Scientist: The target is a DUF4440 domain-containing protein from Colwelliaceae: MKIIKSILVMTLLLNISMSFNLHAHKNDKNEAKIETKNPVIETEAGKAITQFHQALKAGDKVTARALLADDVLIFEGGGVEKSADEYAQHHMLSDMKYLAEINTEVLDYQIKVFGDIAYAMSSSKSTGKYRGKDINSEGMETMVLQKIDGKWKIVHIHWSN

The starting minibinder is: QKSAEEVYNIIKRMIEEAKKKPATKLELKAAKSIHFFMGVKFKNSKDPKDREYYKKAKAAYDELIAQ

The predicted pose of the binder on its target:
């Protein structure tokens, strides 16, 4: 069972919403409402992402699981989980252990919301020490979210380098 | 929930933006990820509309990376 994977997880702590510029200008002419580095705080889809990252960082399995669609697809390092329960069984626990020890700084972040669907993309840098090894790595995260029964759920995650 | 059309429109929009300004590395990664997601969900769906939108999304993604 592979417990430790090349896990690059972003933490969307409050810090990122202050340090970057605002893209909310020159509004899109179609439907996308907000495409800025601060929209995470300003949109319900972005709040779901922030809550998910915070839950992983805190080891809060109940909250993290609740933010995932039951049939979420999660891609990382050539591996795939095809359900939230599959992710929660092992990979989520490994992510939580890793994130408890590692600092992650978001370098770039965008979210776009179109009615009941949204996507977000970000890059980050992770630093610290984990299991006796110095960590200094960059990662990328792509998410797709859908509003299901009035609640934003994550339906896809891709963690890559 | 989530029609294949809605997800395809994400990739379609990415293509339209790339015609105005070259896609960044992060945007290319996102497009790749979303088109793969569509493949898993819709490529072999019993609903022919889903399969149609997947084919359109793949064509759009192939166009994007051909730049």
């Amino acid at each position: 069972m592979k417990i430790i994977k090349s896990i690059l997880v972003m933490t969307l702590l409050l810090n990122i919403s202050m340090s970057f510029n605002l893209h909310a200008h020159k509004n899109d002419k179609n439907e996308a409402k907000i495409e800025t580095k601060n929209p995470v705080i300003e949109t319900e889809a972005g709040k779901a992402i922030t809550q998910f990252h915070q839950a992983l960082k805190a080891g809060d399995k109940v909250t993290a699981r609740a933010l995932l669609a039951d049939d979420v697809l999660i891609f990382e390092g050539g591996g795939v989980e095809k359900s939230a329960d599959e992710y929660a069984q092992h990979h989520m626990l490994s992510d939580m252990k890793y994130l408890a020890e590692i600092n992650t700084e978001v370098l770039d972040y965008q979210i776009k919301v179109f009615g009941d669907i949204a996507y977000a993309m970000s890059s980050s840098k992770s630093t610290g020490k984990y299991r006796g090894k110095d960590i200094n790595s960059e990662g990328m995260e792509t998410m797709v979210l859908q509003k299901i029964d009035g609640k934003w759920k994550i339906v896809h995650i891709h963690w890559s380098n | 929930q989530k029609s294949a059309e809605e997800v395809y429109n994400i990739i379609k929009r990415m293509i339209e933006e790339a015609k105005k300004k070259p896609a960044t590395k992060l945007e290319l990664k996102a497009a790749k990820s979303i088109h793969f997601f569509m493949g898993v969900k819709f490529k072999n769906s019993k609903d022919p509309k889903d399969r149609e939108y997947y084919k359109k999304a793949k064509a759009a993604y192939d166009e994007l990376i051909a730049q």

All structures and binding effects here are computed predictions, not measurements.

Which direction does binding move with S33Y in the binder?

Colleague: Sharply downward, by prediction, so the starting design remains our template. S33, on helix 2, rests against the target's T142 and H158 and hydrogen bonds to H156 and H158. With tyrosine, the binder cannot be placed reliably, which suggests the ring is too large for this spot.

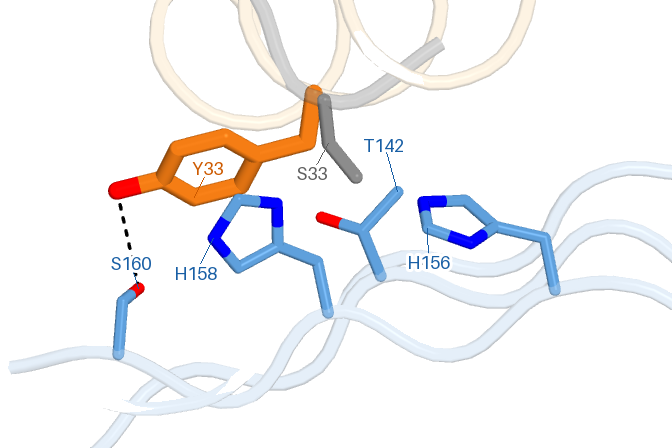
S33Y beside target T142, H156, H158 and S160, with the old side chain gray, the new one orange and target residues blue. Only one of the repeated predictions is pictured each time, with dashes for its possible hydrogen bonds; the discussion ignores those that don't recur across predictions.

Scientist: Is F37R likely to hurt the interaction with the target?

Colleague: Yes, it is predicted to hurt badly. F37, a turn further along helix 2, lies against the target's L73, V155 and H156. The arginine mutant has no dependable modelled arrangement. Presumably a flexible, charged side chain is a poor substitute for a ring on this largely nonpolar patch.

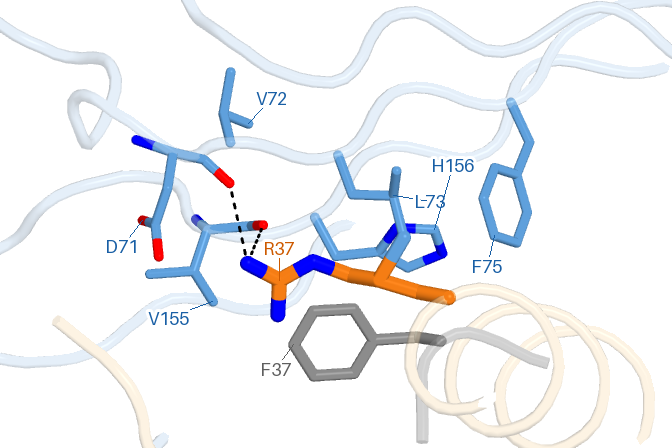
F37R with target L73, F75, V155 and H156.

Scientist: Does the S33R mutant show enhanced affinity over the template?

Colleague: No, predicted affinity is greatly diminished. Arginine still touches target T142 and H158, and hydrogen bonds to T142, S160 and the H158 backbone. However, serine's bond to target H156 is gone, and binder V7 leaves target I117. The new bonds, including one from binder E6 to target Q146, may not repay the cost of fitting a long, charged residue here.

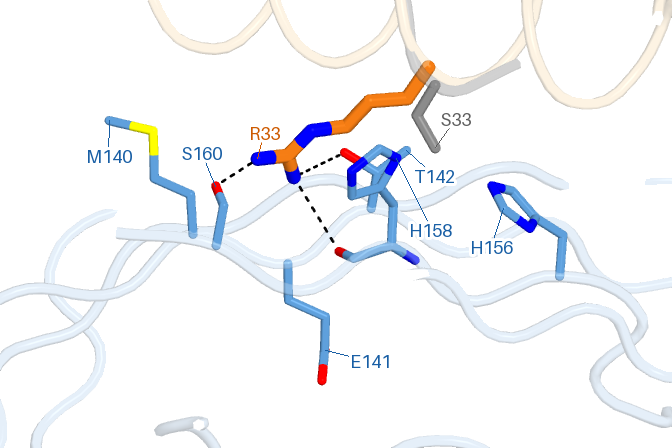
S33R with target T142, H156, H158 and S160.

Scientist: Is binding lower or higher after E6Q?

Colleague: Higher in the prediction, and this mutant becomes the template. Position 6, on helix 1, leans on target I117 both before and after, while binder V7 loses its contact with that residue. The contacts don't explain the gain. One possibility is that a neutral amide sits more comfortably beside isoleucine than a carboxylate does.

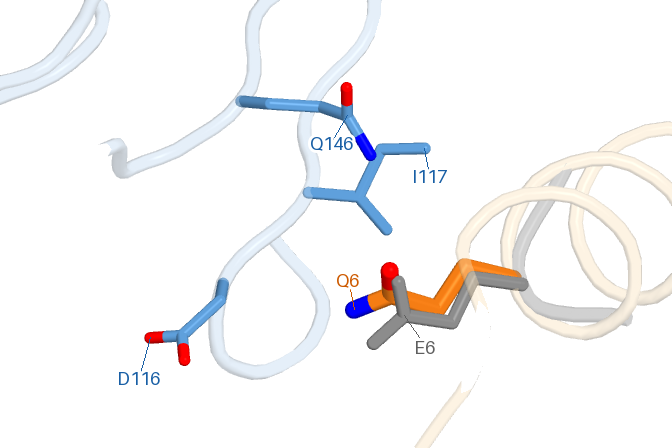
E6Q with target D116, I117 and Q146.

Scientist: Which way does binding move with I34R?

Colleague: Steeply downward, as modelled. In the starting complex, I34 on helix 2 nestles against the target's Y119, T142 and V144. No trustworthy complex emerges with arginine. The likely difficulty is taking a charge out of water and putting it among mostly nonpolar neighbours.

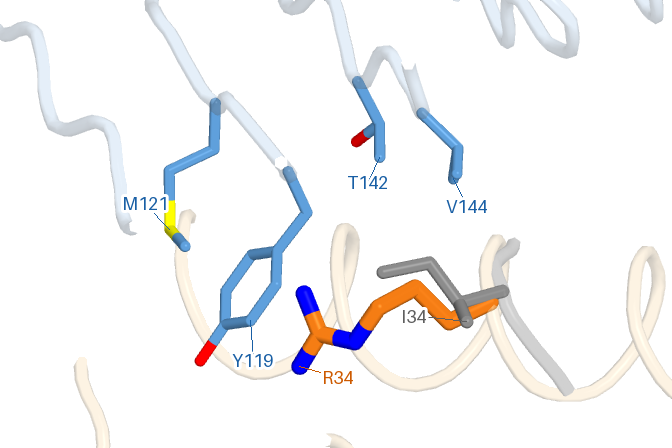
I34R with target Y119, M121, T142 and V144.

Scientist: Would you expect F37V to hurt the interaction?

Colleague: Yes, a large loss is expected. Phenylalanine covers target L73, V155 and H156, whereas valine leaves the binder's placement uncertain. Since both arginine and valine do so poorly, I infer that avoiding charge is not enough, and that the patch needs the reach and flat face of the ring.

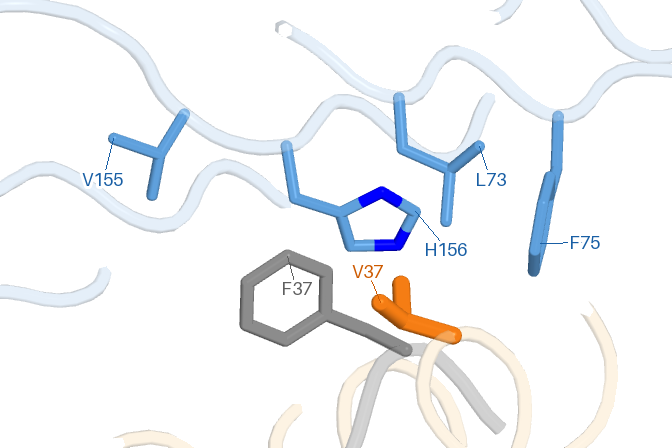
F37V with target L73, F75, V155 and H156.

Scientist: Does S33T enhance affinity over the template?

Colleague: No, computed affinity falls a long way. Threonine keeps the hydroxyl that could bond to the target's histidines, yet the mutant has no reliable docked position. The site may be too tight for even an extra methyl group, and branching near the backbone also tends to suit helices poorly.

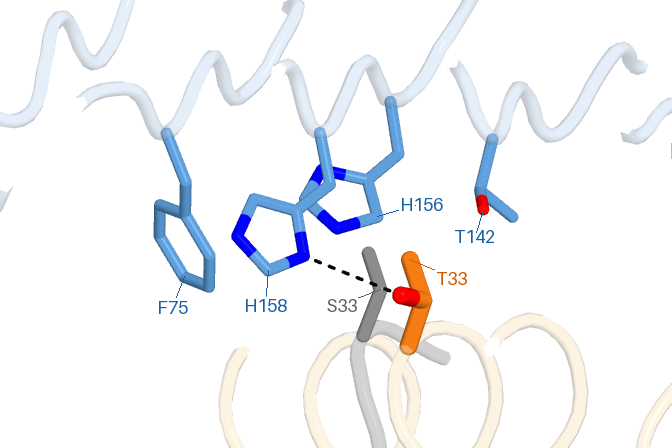
S33T with target F75, T142, H156 and H158.

Scientist: After I10F, is binding lower or higher?

Colleague: Much lower, according to the prediction. I10, on helix 1, sits against target I117 and Y119. Phenylalanine keeps Y119 but trades I117 for M121, and binder K41 loses its contact with target L73. The larger ring may nudge the helices out of position, so a side chain can be suitably hydrophobic and still fit poorly.

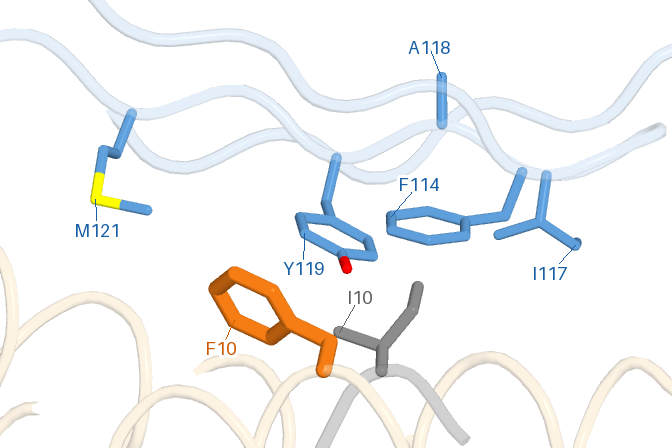
I10F with target F114, I117, Y119 and M121.

Scientist: In which direction does K29F take binding?

Colleague: Upward, by prediction, so it joins E6Q in the template. K29, on helix 2, touches target M140 and hydrogen bonds to the N161 backbone. Phenylalanine gives up that bond but spreads across the target's M140, E141, H158, W159 and S160. Binder S33 also gains a hydrogen bond to target T142, and binder F36 reaches target H158. The broader coverage plausibly outweighs the lost bond.

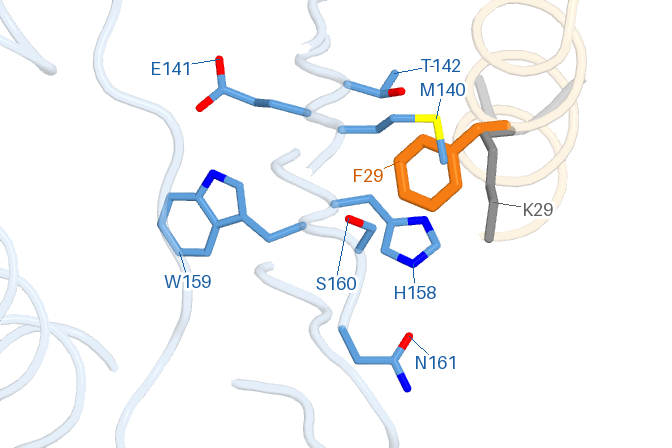
K29F with target M140, E141, H158, W159, S160 and N161.

Scientist: Is S3L likely to weaken the interaction?

Colleague: No, it is actually predicted to help, and it is carried forward in the template. S3, at the start of helix 1, hydrogen bonds to target Q146. Leucine only grazes target I117 and Q146, and binder I34 loses contact with target Y119. Those changes don't account for the improvement, although leucine's greater preference for helices might contribute.

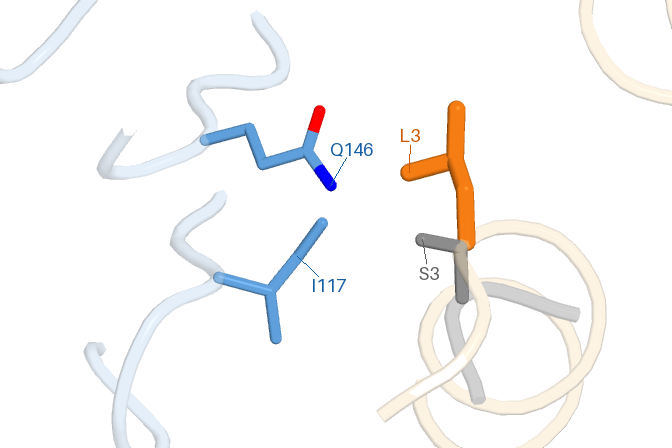
S3L with target I117 and Q146.

Scientist: Does the S33L mutant have greater affinity than the template?

Colleague: No, far less in the model. Serine's hydrogen bonds to target T142, H156 and H158 disappear, and leucine touches only H158. Binder I34 regains target Y119, but binder L26 comes away from target D108, S122 and M140. Tyrosine, arginine, threonine and leucine differ in chemistry, yet all are larger than serine, which points to a shortage of room.

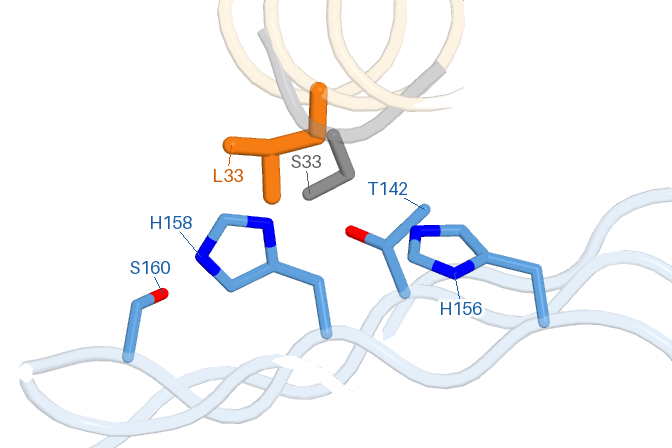
S33L with target T142, H156, H158 and S160.

Scientist: Is binding lower or higher with K41R?

Colleague: Neither; the prediction is essentially the same, and the template keeps lysine. On helix 2, either residue forms a salt bridge with D71 in a target loop, although arginine lacks lysine's contact with target L73. The shared positive charge seems to matter more than the shape carrying it.

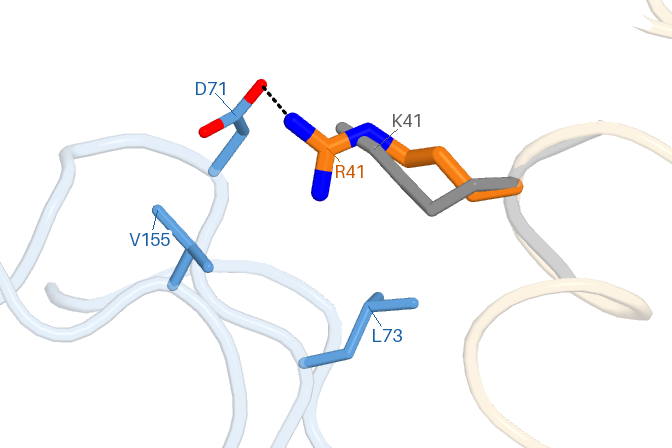
K41R with target D71, L73 and V155.

Scientist: Where does binding go with F29W?

Colleague: Nowhere much; it is predicted to stay flat, so F29 remains. Phenylalanine contacts target M140, E141, H158 and S160, while tryptophan keeps only M140. Binder S33 loses its bond to target T142, and binder F36 leaves target H158. In exchange, binder Q6 bonds to target Q146, and binder I34 meets target Y119 and T142. The gains and losses may roughly cancel.

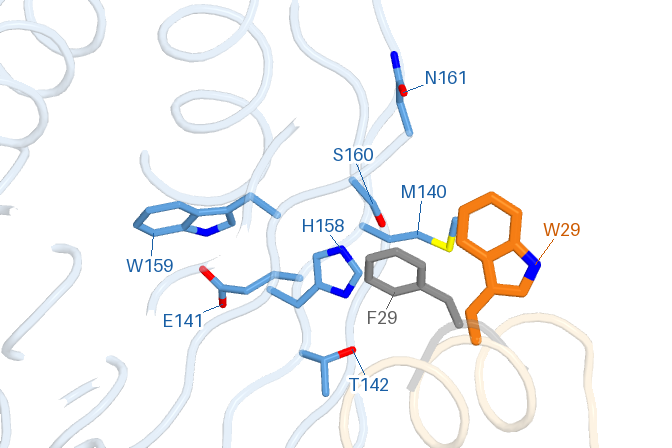
F29W with target M140, E141, H158 and S160.

Scientist: Is K25I likely to harm the interaction?

Colleague: No, the modelled interaction stays about the same, and K25 is retained. Both side chains reach from helix 2 to target M140. Binder I34 picks up target Y119, T142 and V144, while binder S33 loses its bond to T142. Lysine's hydrocarbon stem may already give the methionine what isoleucine offers.

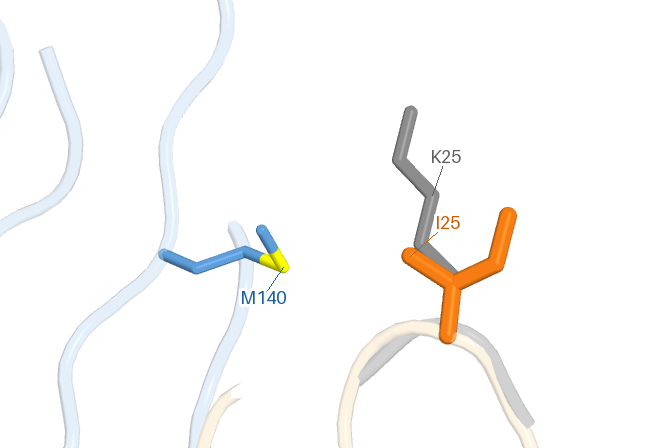
K25I with target M140.

Scientist: Does R13M show enhanced affinity over the template?

Colleague: No, the computed affinity is comparable, so arginine stays. Either residue on helix 1 lies against F114 in a target loop. That contact probably relies on the length of the side chain, with little net contribution from the charge.

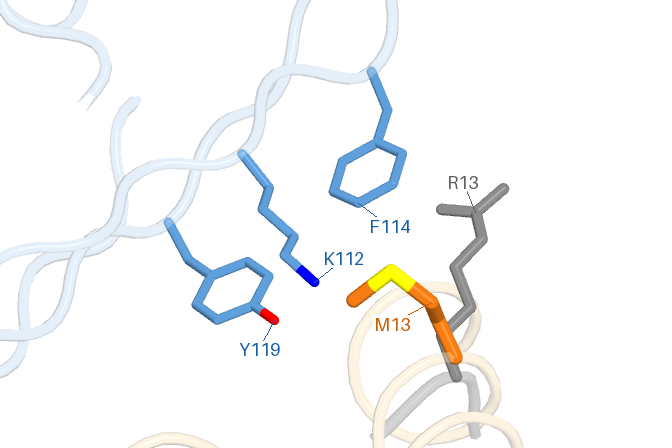
R13M with target K112, F114 and Y119.

Scientist: Does binding end up lower or higher after E27L?

Colleague: Neither; it is predicted to be much the same, and the template keeps E27. Glutamate and leucine both touch target M121 from helix 2. Leucine finds no additional partner, which may be why making this position nonpolar brings no clear benefit.

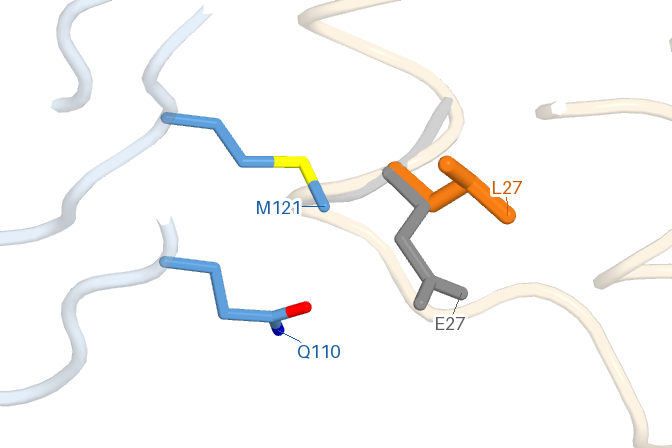
E27L with target Q110 and M121.

Scientist: Which design ranks best overall?

Colleague: The one carrying S3L, E6Q and K29F. It is predicted to bind far better than the starting design, and its interface is modelled with confidence. Its sequence is: QKLAEQVYNIIKRMIEEAKKKPATKLELFAAKSIHFFMGVKFKNSKDPKDREYYKKAKAAYDELIAQ

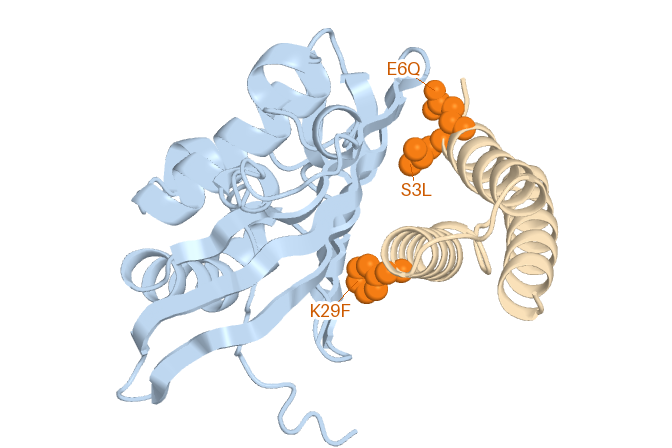
The whole final complex, with the target pale blue, the binder pale orange and the side chains changed by S3L, E6Q and K29F as orange spheres.

Scientist: So what does this target want from a binder?

Colleague: The predictions favor helices that fit closely against the target's strands, with helix 2 carrying most of the interface. At its centre they favor a small serine at binder position 33, hydrogen bonding among target T142, H156 and H158. Aromatic rings flank it: binder F37 lies over target L73, V155 and H156, and phenylalanine or tryptophan at binder position 29 lies over target M140. Binder L26, A30, F36 and V40 extend the nonpolar face, though no mutant tests them. Lysine or arginine at binder position 41 pairs with target D71.

On helix 1, the predictions favor isoleucine at position 10, against target F114, I117 and Y119. They also prefer glutamine to glutamate at binder position 6 and leucine to serine at position 3, for reasons the contacts leave open. Binder E17 forms a salt bridge with target K112 in the final model, but its value is untested. Binder positions 13, 25 and 27 accept the nonpolar replacements tried, with no clear predicted gain.

The changes to avoid in the binder, by these predictions, are a larger residue at 33, arginine at 34 or 37, a short valine in place of the ring at 37, and a bulky phenylalanine at 10.